# Side-chain swaps in a minibinder against DnaJ

The target was the molecular chaperone DnaJ from Herpetosiphonaceae.

Target sequence: MTDLRQSEEAYQVEREYKRMERELQEAKVANRELRRRLEKVQQQLNETSNAYNKTVKNMLDMIRENNELTVECERLRWYTGRYDSEQIRVETKQLPKLSPDEARAIRKAMARLHHPDIGGSIERMQLWNNLLDQIEQGH

Starting binder: MTIEELKEEIEELKIIIEVVERYIKVVEKAIKNLEKEGGGKEGQIRNYSTYVNEFLMAVLNDSIRILQLKREIIKLKLS

Predicted structure:
């Protein structure tokens, strides 16, 4: 009786140990799979975000180049005398009136856009500051 | 920067974008009025159109900044 009971208890302990070992191994595999999926999703998010940012930057660069060409064309027309000086009296530096809060918002946005750290032109930043100063003073 | 500081910068950028977008519409309406007046306004229309283009560039630039700040918040939450 005592020996048979001890053998049954040992067998049940060994069986439970093996079941727990399988469950632990299955949990380890599931954990590695979840970590791999998380890393893959993070990588895809980074790649998509980087591709989007590059596309928007390229669009900004193209718009900037178009504006620079437009300004250069106007400058060349002035030098070649194609503009009659009397017809050029149009007020070219006016904008519709701004509130002080609106002017401040535009000034901050232009300072960021033309910031030298992102390839912006100091000359463009100064031109906007002067334009906004004239608008605020000229009302 | 803390997550709260990043959120505050995002909200400021959103406000600036809204103001600039509203002003773009004001300048575009001014362009249309100049077109109705007819000849002699071509130079002013070109200048206003250049300003609108730079306002659009500013909106896009600040929109990119918002996306970068949102990405930083996600990084901080995952660390």
């Amino acid at each position: 009786m005592t020996d048979l009971r001890q053998s049954e208890e040992a067998y049940q302990v060994e069986r439970e140990y093996k079941r727990m070992e399988r469950e632990l191994q299955e949990a380890k595999v599931a954990n590695r799979e979840l970590r791999r999926r998380l890393e893959k999703v993070q990588q895809q998010l980074n790649e998509t975000s980087n591709a989007y940012n590059k596309t928007v930057k390229n669009m900004l660069d193209m718009i900037r180049e178009n504006n620079e060409l437009t300004v250069e064309c106007e400058r060349l027309r002035w030098y070649t005398g194609r503009y009659d000086s009397e017809q050029i009296r149009v007020e070219t530096k006016q904008l519709p009136k701004l509130s002080p809060d609106e002017a401040r918002a535009i000034r901050k946005a232009m300072a960021r856009l033309h910031h030298p750290d992102i390839g912006g032109s100091i000359e463009r930043m100064q031109l906007w500051n002067n334009l906004l100063d004239q608008i605020e003073q000229g009302h | 920067m803390t997550i709260e500081e990043l959120k505050e910068e995002i909200e400021e950028l959103k406000i600036i974008i809204e103001v600039v977008e509203r002003y773009i519409k004001v300048v575009e309406k001014a362009i249309k009025n100049l077109e109705k007046e007819g000849g002699g306004k071509e130079g002013q229309i070109r200048n206003y159109s250049t300003y609108v283009n730079e306002f659009l560039m500013a909106v896009l630039n600040d929109s990119i900044r918002i996306l970068q700040l949102k990405r930083e918040i996600i990084k901080l939450k995952l660390s």

All structures and outcomes described here were computed, and none was measured experimentally.

## L13D and F55L

With L to D at position 13 and F to L at position 55, the predicted interface became stronger. Binder L13 had only grazed target R112, whereas D13 formed a salt bridge with it. Binder L55 kept the phenylalanine's contacts with target I106, M110 and W128. The new charge pair was a plausible cause, although neither swap was tested alone. Both entered the parent sequence, the best design so far.

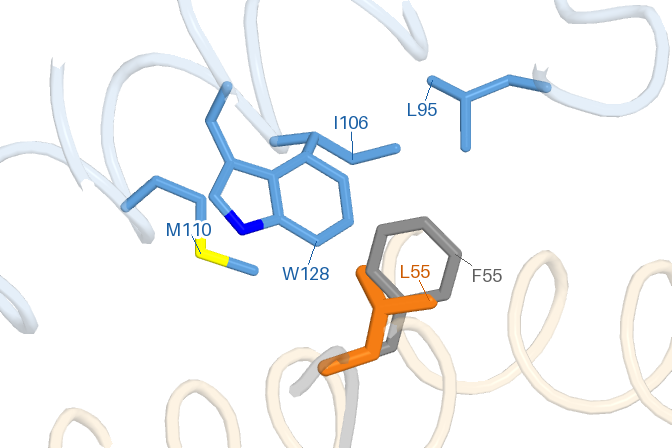
F to L at position 55 near target I106, M110 and W128, with the old side chain gray, the new one orange and target residues blue. Each close-up shows one of several predicted models, with close polar atoms joined by dashes; the description keeps to bonds found in a majority of the models.

## E54V and R65E

The binder bearing E to V at position 54 and R to E at position 65 was predicted to fall far below the parent sequence. No reliable pose emerged. Binder E54 had hydrogen-bonded to target H114 and W128 and paired with R124, none of which valine could do. That loss probably outweighed any relief of repulsion between binder R65 and target R112.

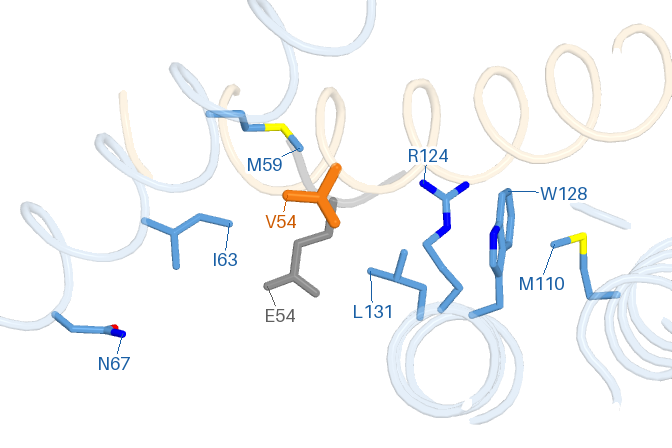
E to V at position 54, with target M110, R124 and W128.

## L55E and D62I

Once L to E at position 55 and D to I at position 62 were introduced, the modelled interaction weakened greatly. The binder could not be placed with confidence, but the old contacts suggested why. One swap put a charge where leucine had met the nonpolar target residues I106, M110 and W128, and the other removed binder D62's salt bridge to target R112.

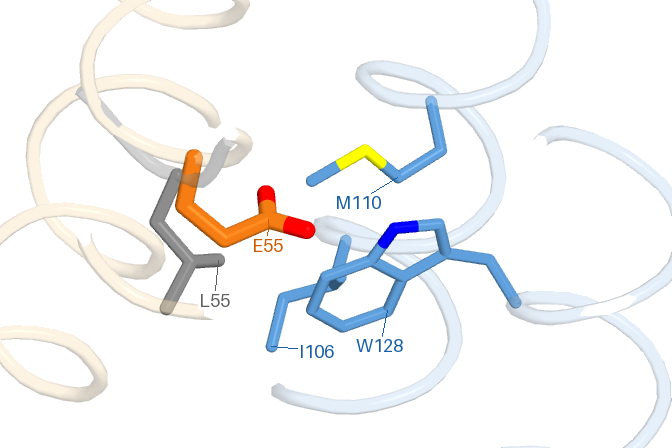
L to E at position 55, laid onto the parent's pose beside target I106, M110 and W128.

## R46E and L55D

The variant with R to E at position 46 and L to D at position 55 was predicted to bind far more loosely. Its placement was again uncertain. Binder R46 had paired with target E74, close to R77, so reversing its charge could have cut either way. An acid at position 55, shared with the previous variant, seemed the likelier problem.

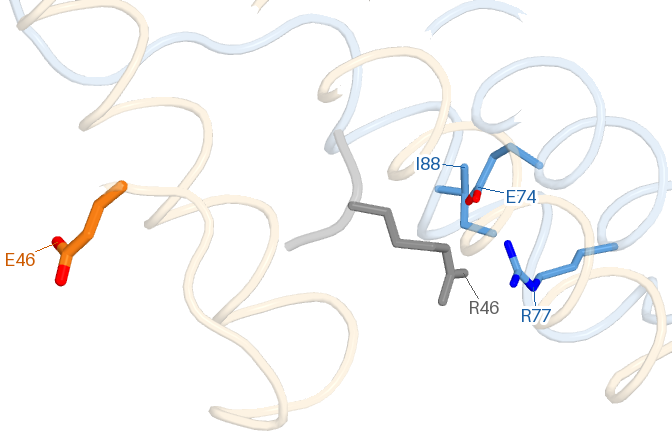
R to E at position 46, laid onto the parent's pose near target E74, R77 and I88.

## D13E and M57W

The model estimated that D to E at position 13 with M to W at position 57 sharply diminished binding. Binder E13 preserved the salt bridge to target R112. Binder M57 had lain against target L60, I63, R64 and L113, but tryptophan retained only L113. The binder shifted, and its Y23 lost a hydrogen bond to the backbone of target P96. The rigid ring probably fitted poorly where flexible methionine had sat.

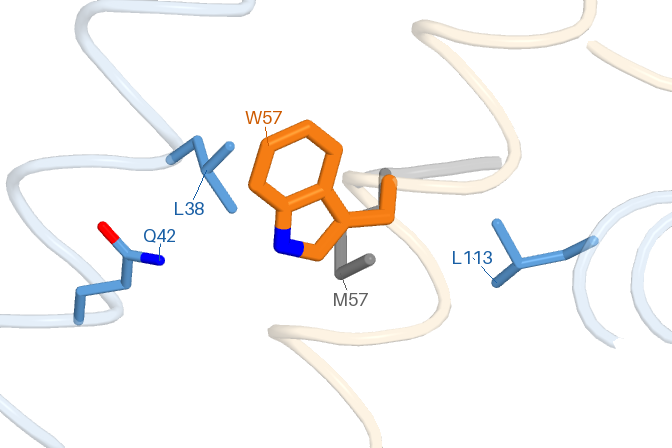
M to W at position 57 near target L38, Q42 and L113, with the old binder laid onto the new pose.

## L60I and N61D

Under L to I at position 60 and N to D at position 61, the computed interface became weaker. Binder I60 still met target V56 and L60, but D61 lost the asparagine's contact with target L113, perhaps because a charge suited that nonpolar neighbour poorly. The bond from binder Y23 to target P96 also disappeared.

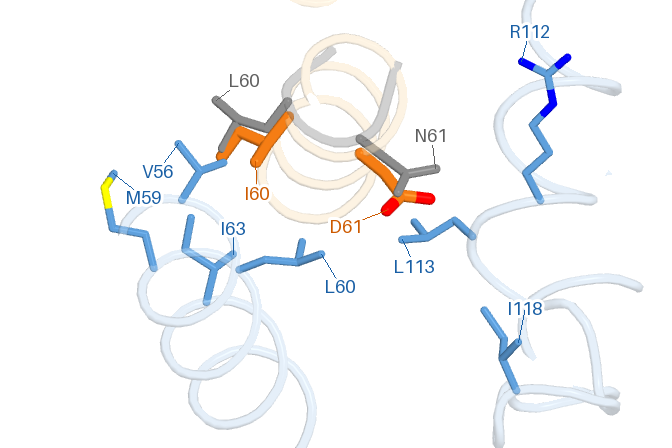
L to I at position 60 and N to D at position 61, with target V56, L60 and L113.

## Q44I and Y48F

The binder carrying Q to I at position 44 and Y to F at position 48 outperformed the parent sequence in the prediction. Binder position 44 stayed against target E91, while the ring at 48 moved from target P96 to E91, Q94 and L95. Less polar side chains may have settled better along this stretch. Both swaps were carried forward.

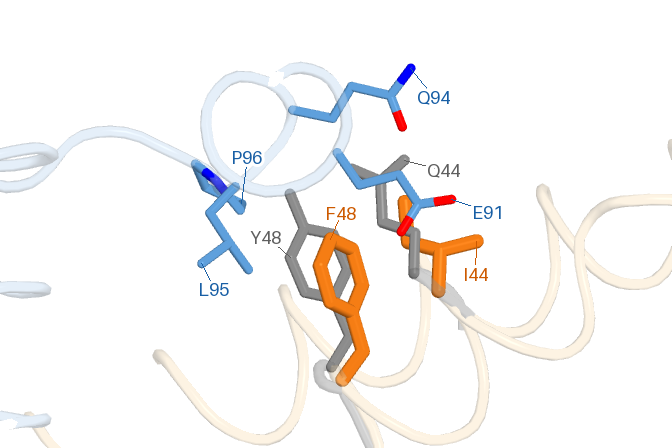
Y to F at position 48 and Q to I at position 44, with target E91, Q94, L95 and P96.

## V26M and T50I

After V to M at position 26 and T to I at position 50, predicted binding stayed about the same. Binder M26 remained on target P96, and I50 added target L69 and C73 to threonine's contact with T70 in a shifted pose. The extra packing brought no evident benefit, and neither swap was kept.

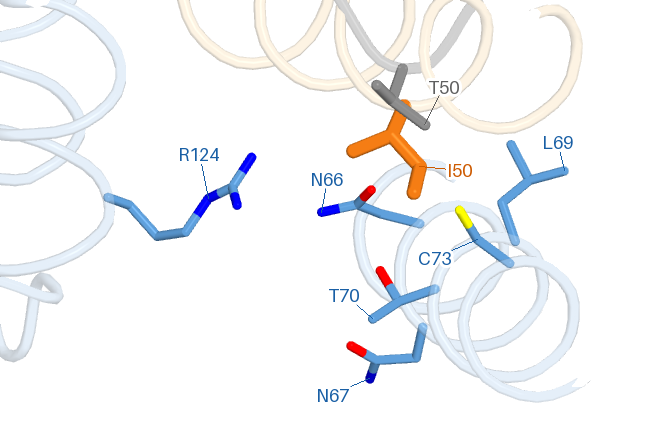
T to I at position 50, with target L69, T70 and C73.

## G43E and T50Q

For G to E at position 43 with T to Q at position 50, much looser binding was expected. Binder G43 had brushed target Y83 and E91, and T50 had rested on target T70. Neither replacement found a stable partner, and in the altered pose binder Y51 and N61 left target L95 and L113, respectively. The contacts did not reveal which swap was responsible.

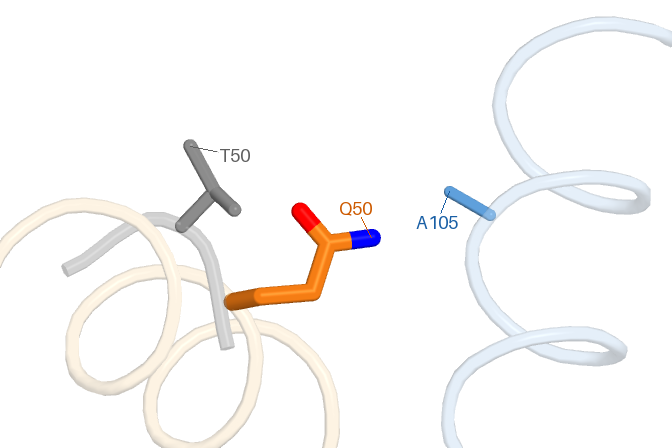
T to Q at position 50, with target A105 and the old binder laid onto the new pose.

## Y51F and I64D

By the model's estimate, Y to F at position 51 with I to D at position 64 greatly reduced binding. Binder F51 kept target L95 and W128 but exchanged L131 for V90 and I135. Binder position 64 left target V56 for a hydrogen bond to N31 and a salt bridge to R35, while binder E54 lost its hydrogen bonds to target H114 and W128. Charging a nonpolar contact may have driven this rearrangement.

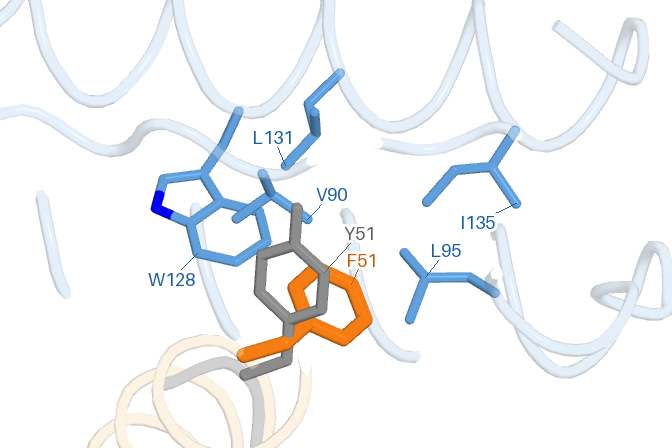
Y to F at position 51 near target V90, L95, W128 and I135, with the old binder laid onto the new pose.

## G43E, T50Q and R71L

With G to E at position 43, T to Q at position 50 and R to L at position 71, the predicted interface became weaker. In a shifted pose, binder E43 engaged target R77 and Q87, Q50 made only glancing contacts, and L71 lay against target L38 and V41. The loss was milder than with the first two swaps alone, suggesting partial compensation by leucine.

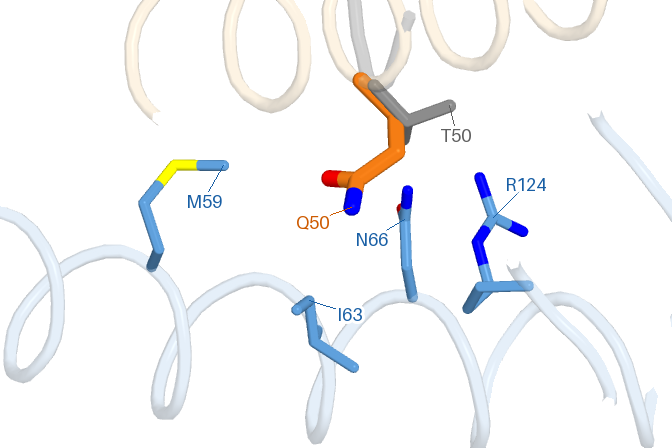
T to Q at position 50 near target I63, N66 and R124, with the old binder laid onto the new pose.

## V27F, T50Q and L56K

The binder bearing V to F at position 27, T to Q at position 50 and L to K at position 56 was predicted to outperform the parent sequence. The pose moved, and binder Q50 now hydrogen-bonded to target N66 and T70 while touching L69. The larger F27 pressed on target L95, which valine had scarcely reached, and K56 gained target M62. Glutamine's fit therefore seemed to depend on the accompanying swaps. All three were carried forward.

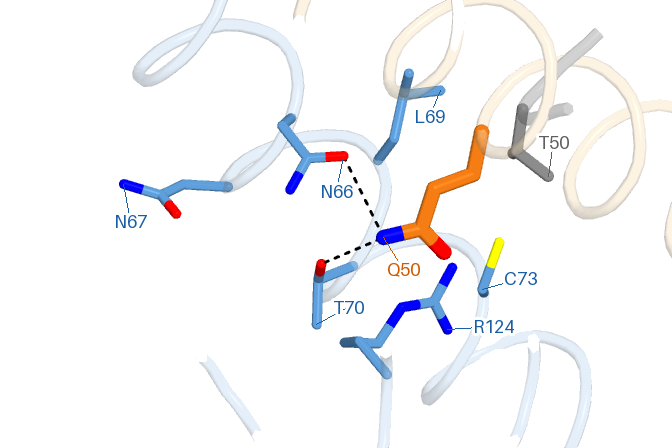
T to Q at position 50, with target N66, L69 and T70.

## Y51V and K70N

Once Y to V at position 51 and K to N at position 70 were introduced, the computed interaction weakened severely. Binder Y51 had spanned target L127, W128 and L131, whereas valine reached only W128. Binder Q50 also lost its bond to target T70. Since binder K70 had merely skimmed target T48, the missing ring was the likelier cause.

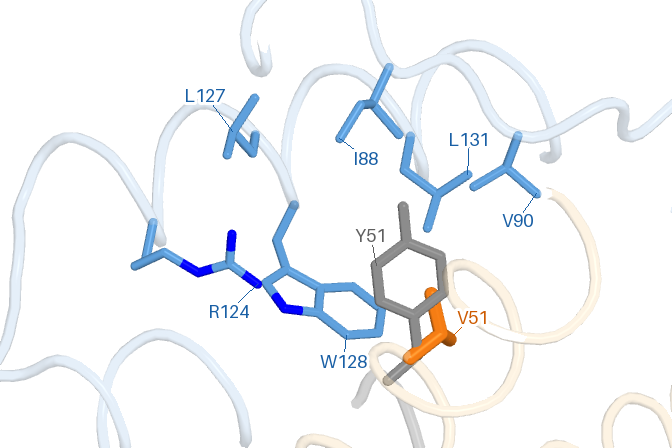
Y to V at position 51, with target L127, W128 and L131.

## Q50S and E54F

The variant with Q to S at position 50 and E to F at position 54 was modelled as a far looser binder. Serine lost the hydrogen bonds to target N66 and T70. Binder F54 still touched target H114, R124 and W128, but without glutamate's hydrogen bonds or salt bridge. Packing apparently could not replace these polar interactions.

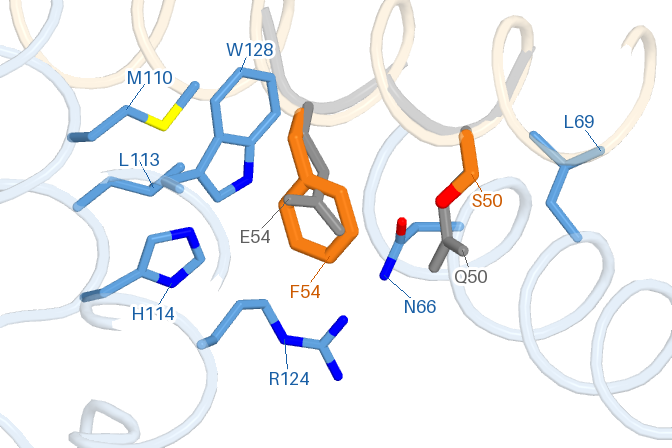
E to F at position 54 and Q to S at position 50, with target N66, H114, R124 and W128.

## I44N and Q50M

The model estimated that I to N at position 44 with Q to M at position 50 diminished binding. Binder N44 hydrogen-bonded to target Q87 but no longer rested on E91. Binder M50 lay against target L69 and T70 without glutamine's hydrogen bonds, and binder Y23 lost its bond to target P96. Either swap could have contributed.

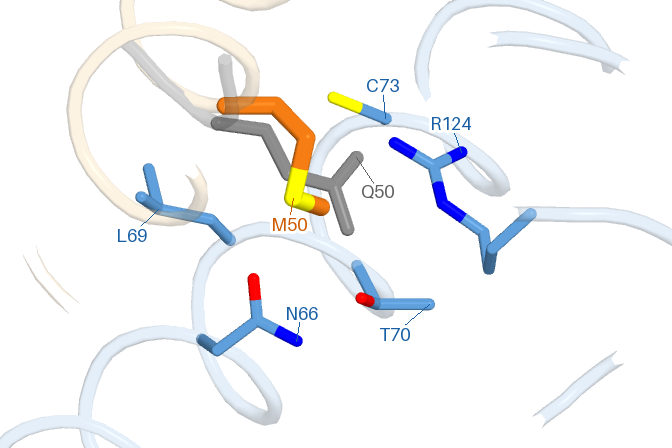
Q to M at position 50, with target N66, L69 and T70.

## F27W and Q50S

Under F to W at position 27 and Q to S at position 50, the predicted interface became weaker. Binder W27 retained target L95, although nearby binder Y23 lost its bond to target P96. Serine again appeared too short to bond with target N66 and T70. This decline was smaller than when serine accompanied F54, consistent with a separate cost for losing E54.

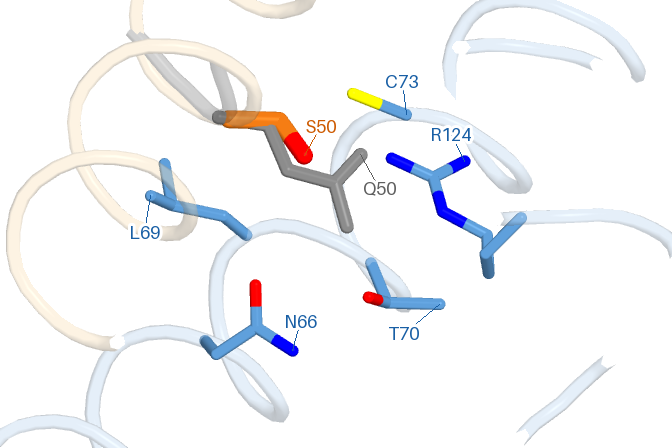
Q to S at position 50, with target N66, L69, T70 and C73.

## What the predictions favored

The best design, predicted to be far better than the start, carried D13, F27, I44, F48, Q50, L55 and K56.

Final binder: MTIEELKEEIEEDKIIIEVVERYIKVFEKAIKNLEKEGGGKEGIIRNFSQYVNELKMAVLNDSIRILQLKREIIKLKLS

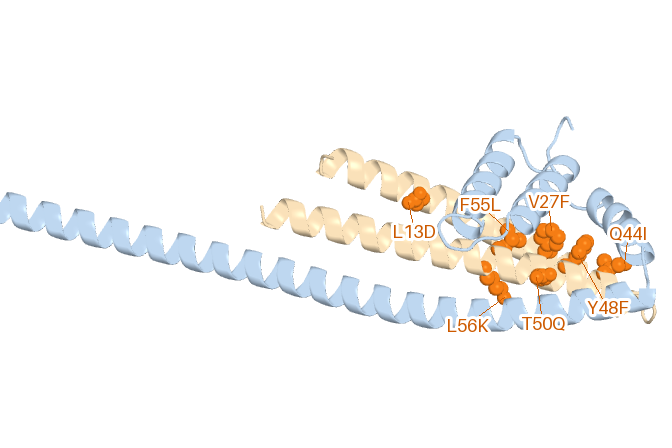
The final complex, with the target pale blue, the binder pale orange and side chains that differ from the start as orange spheres.

The predictions favored an interface centred on the binder's second helix. Position 54 suited glutamate, bonding to target H114, R124 and W128, flanked by tyrosine at 51 and a nonpolar residue at 55, both against target W128. Flexible methionine at 57, neutral asparagine at 61 and isoleucine at 64 continued this face, while binder I44 and F48 covered target E91. Glutamine at 50 was favored where it could bond to target N66 and T70. On the first helix, binder Y23 and F27 held the target's L95–P96 loop, and binder D13 joined D62 in pairing with target R112.

The disfavored variants carried acids at binder positions 43, 55, 61 or 64, a nonpolar residue at 54, tryptophan at 57 or valine at 51. Because the swaps came in groups, these preferences for individual positions remained inferences.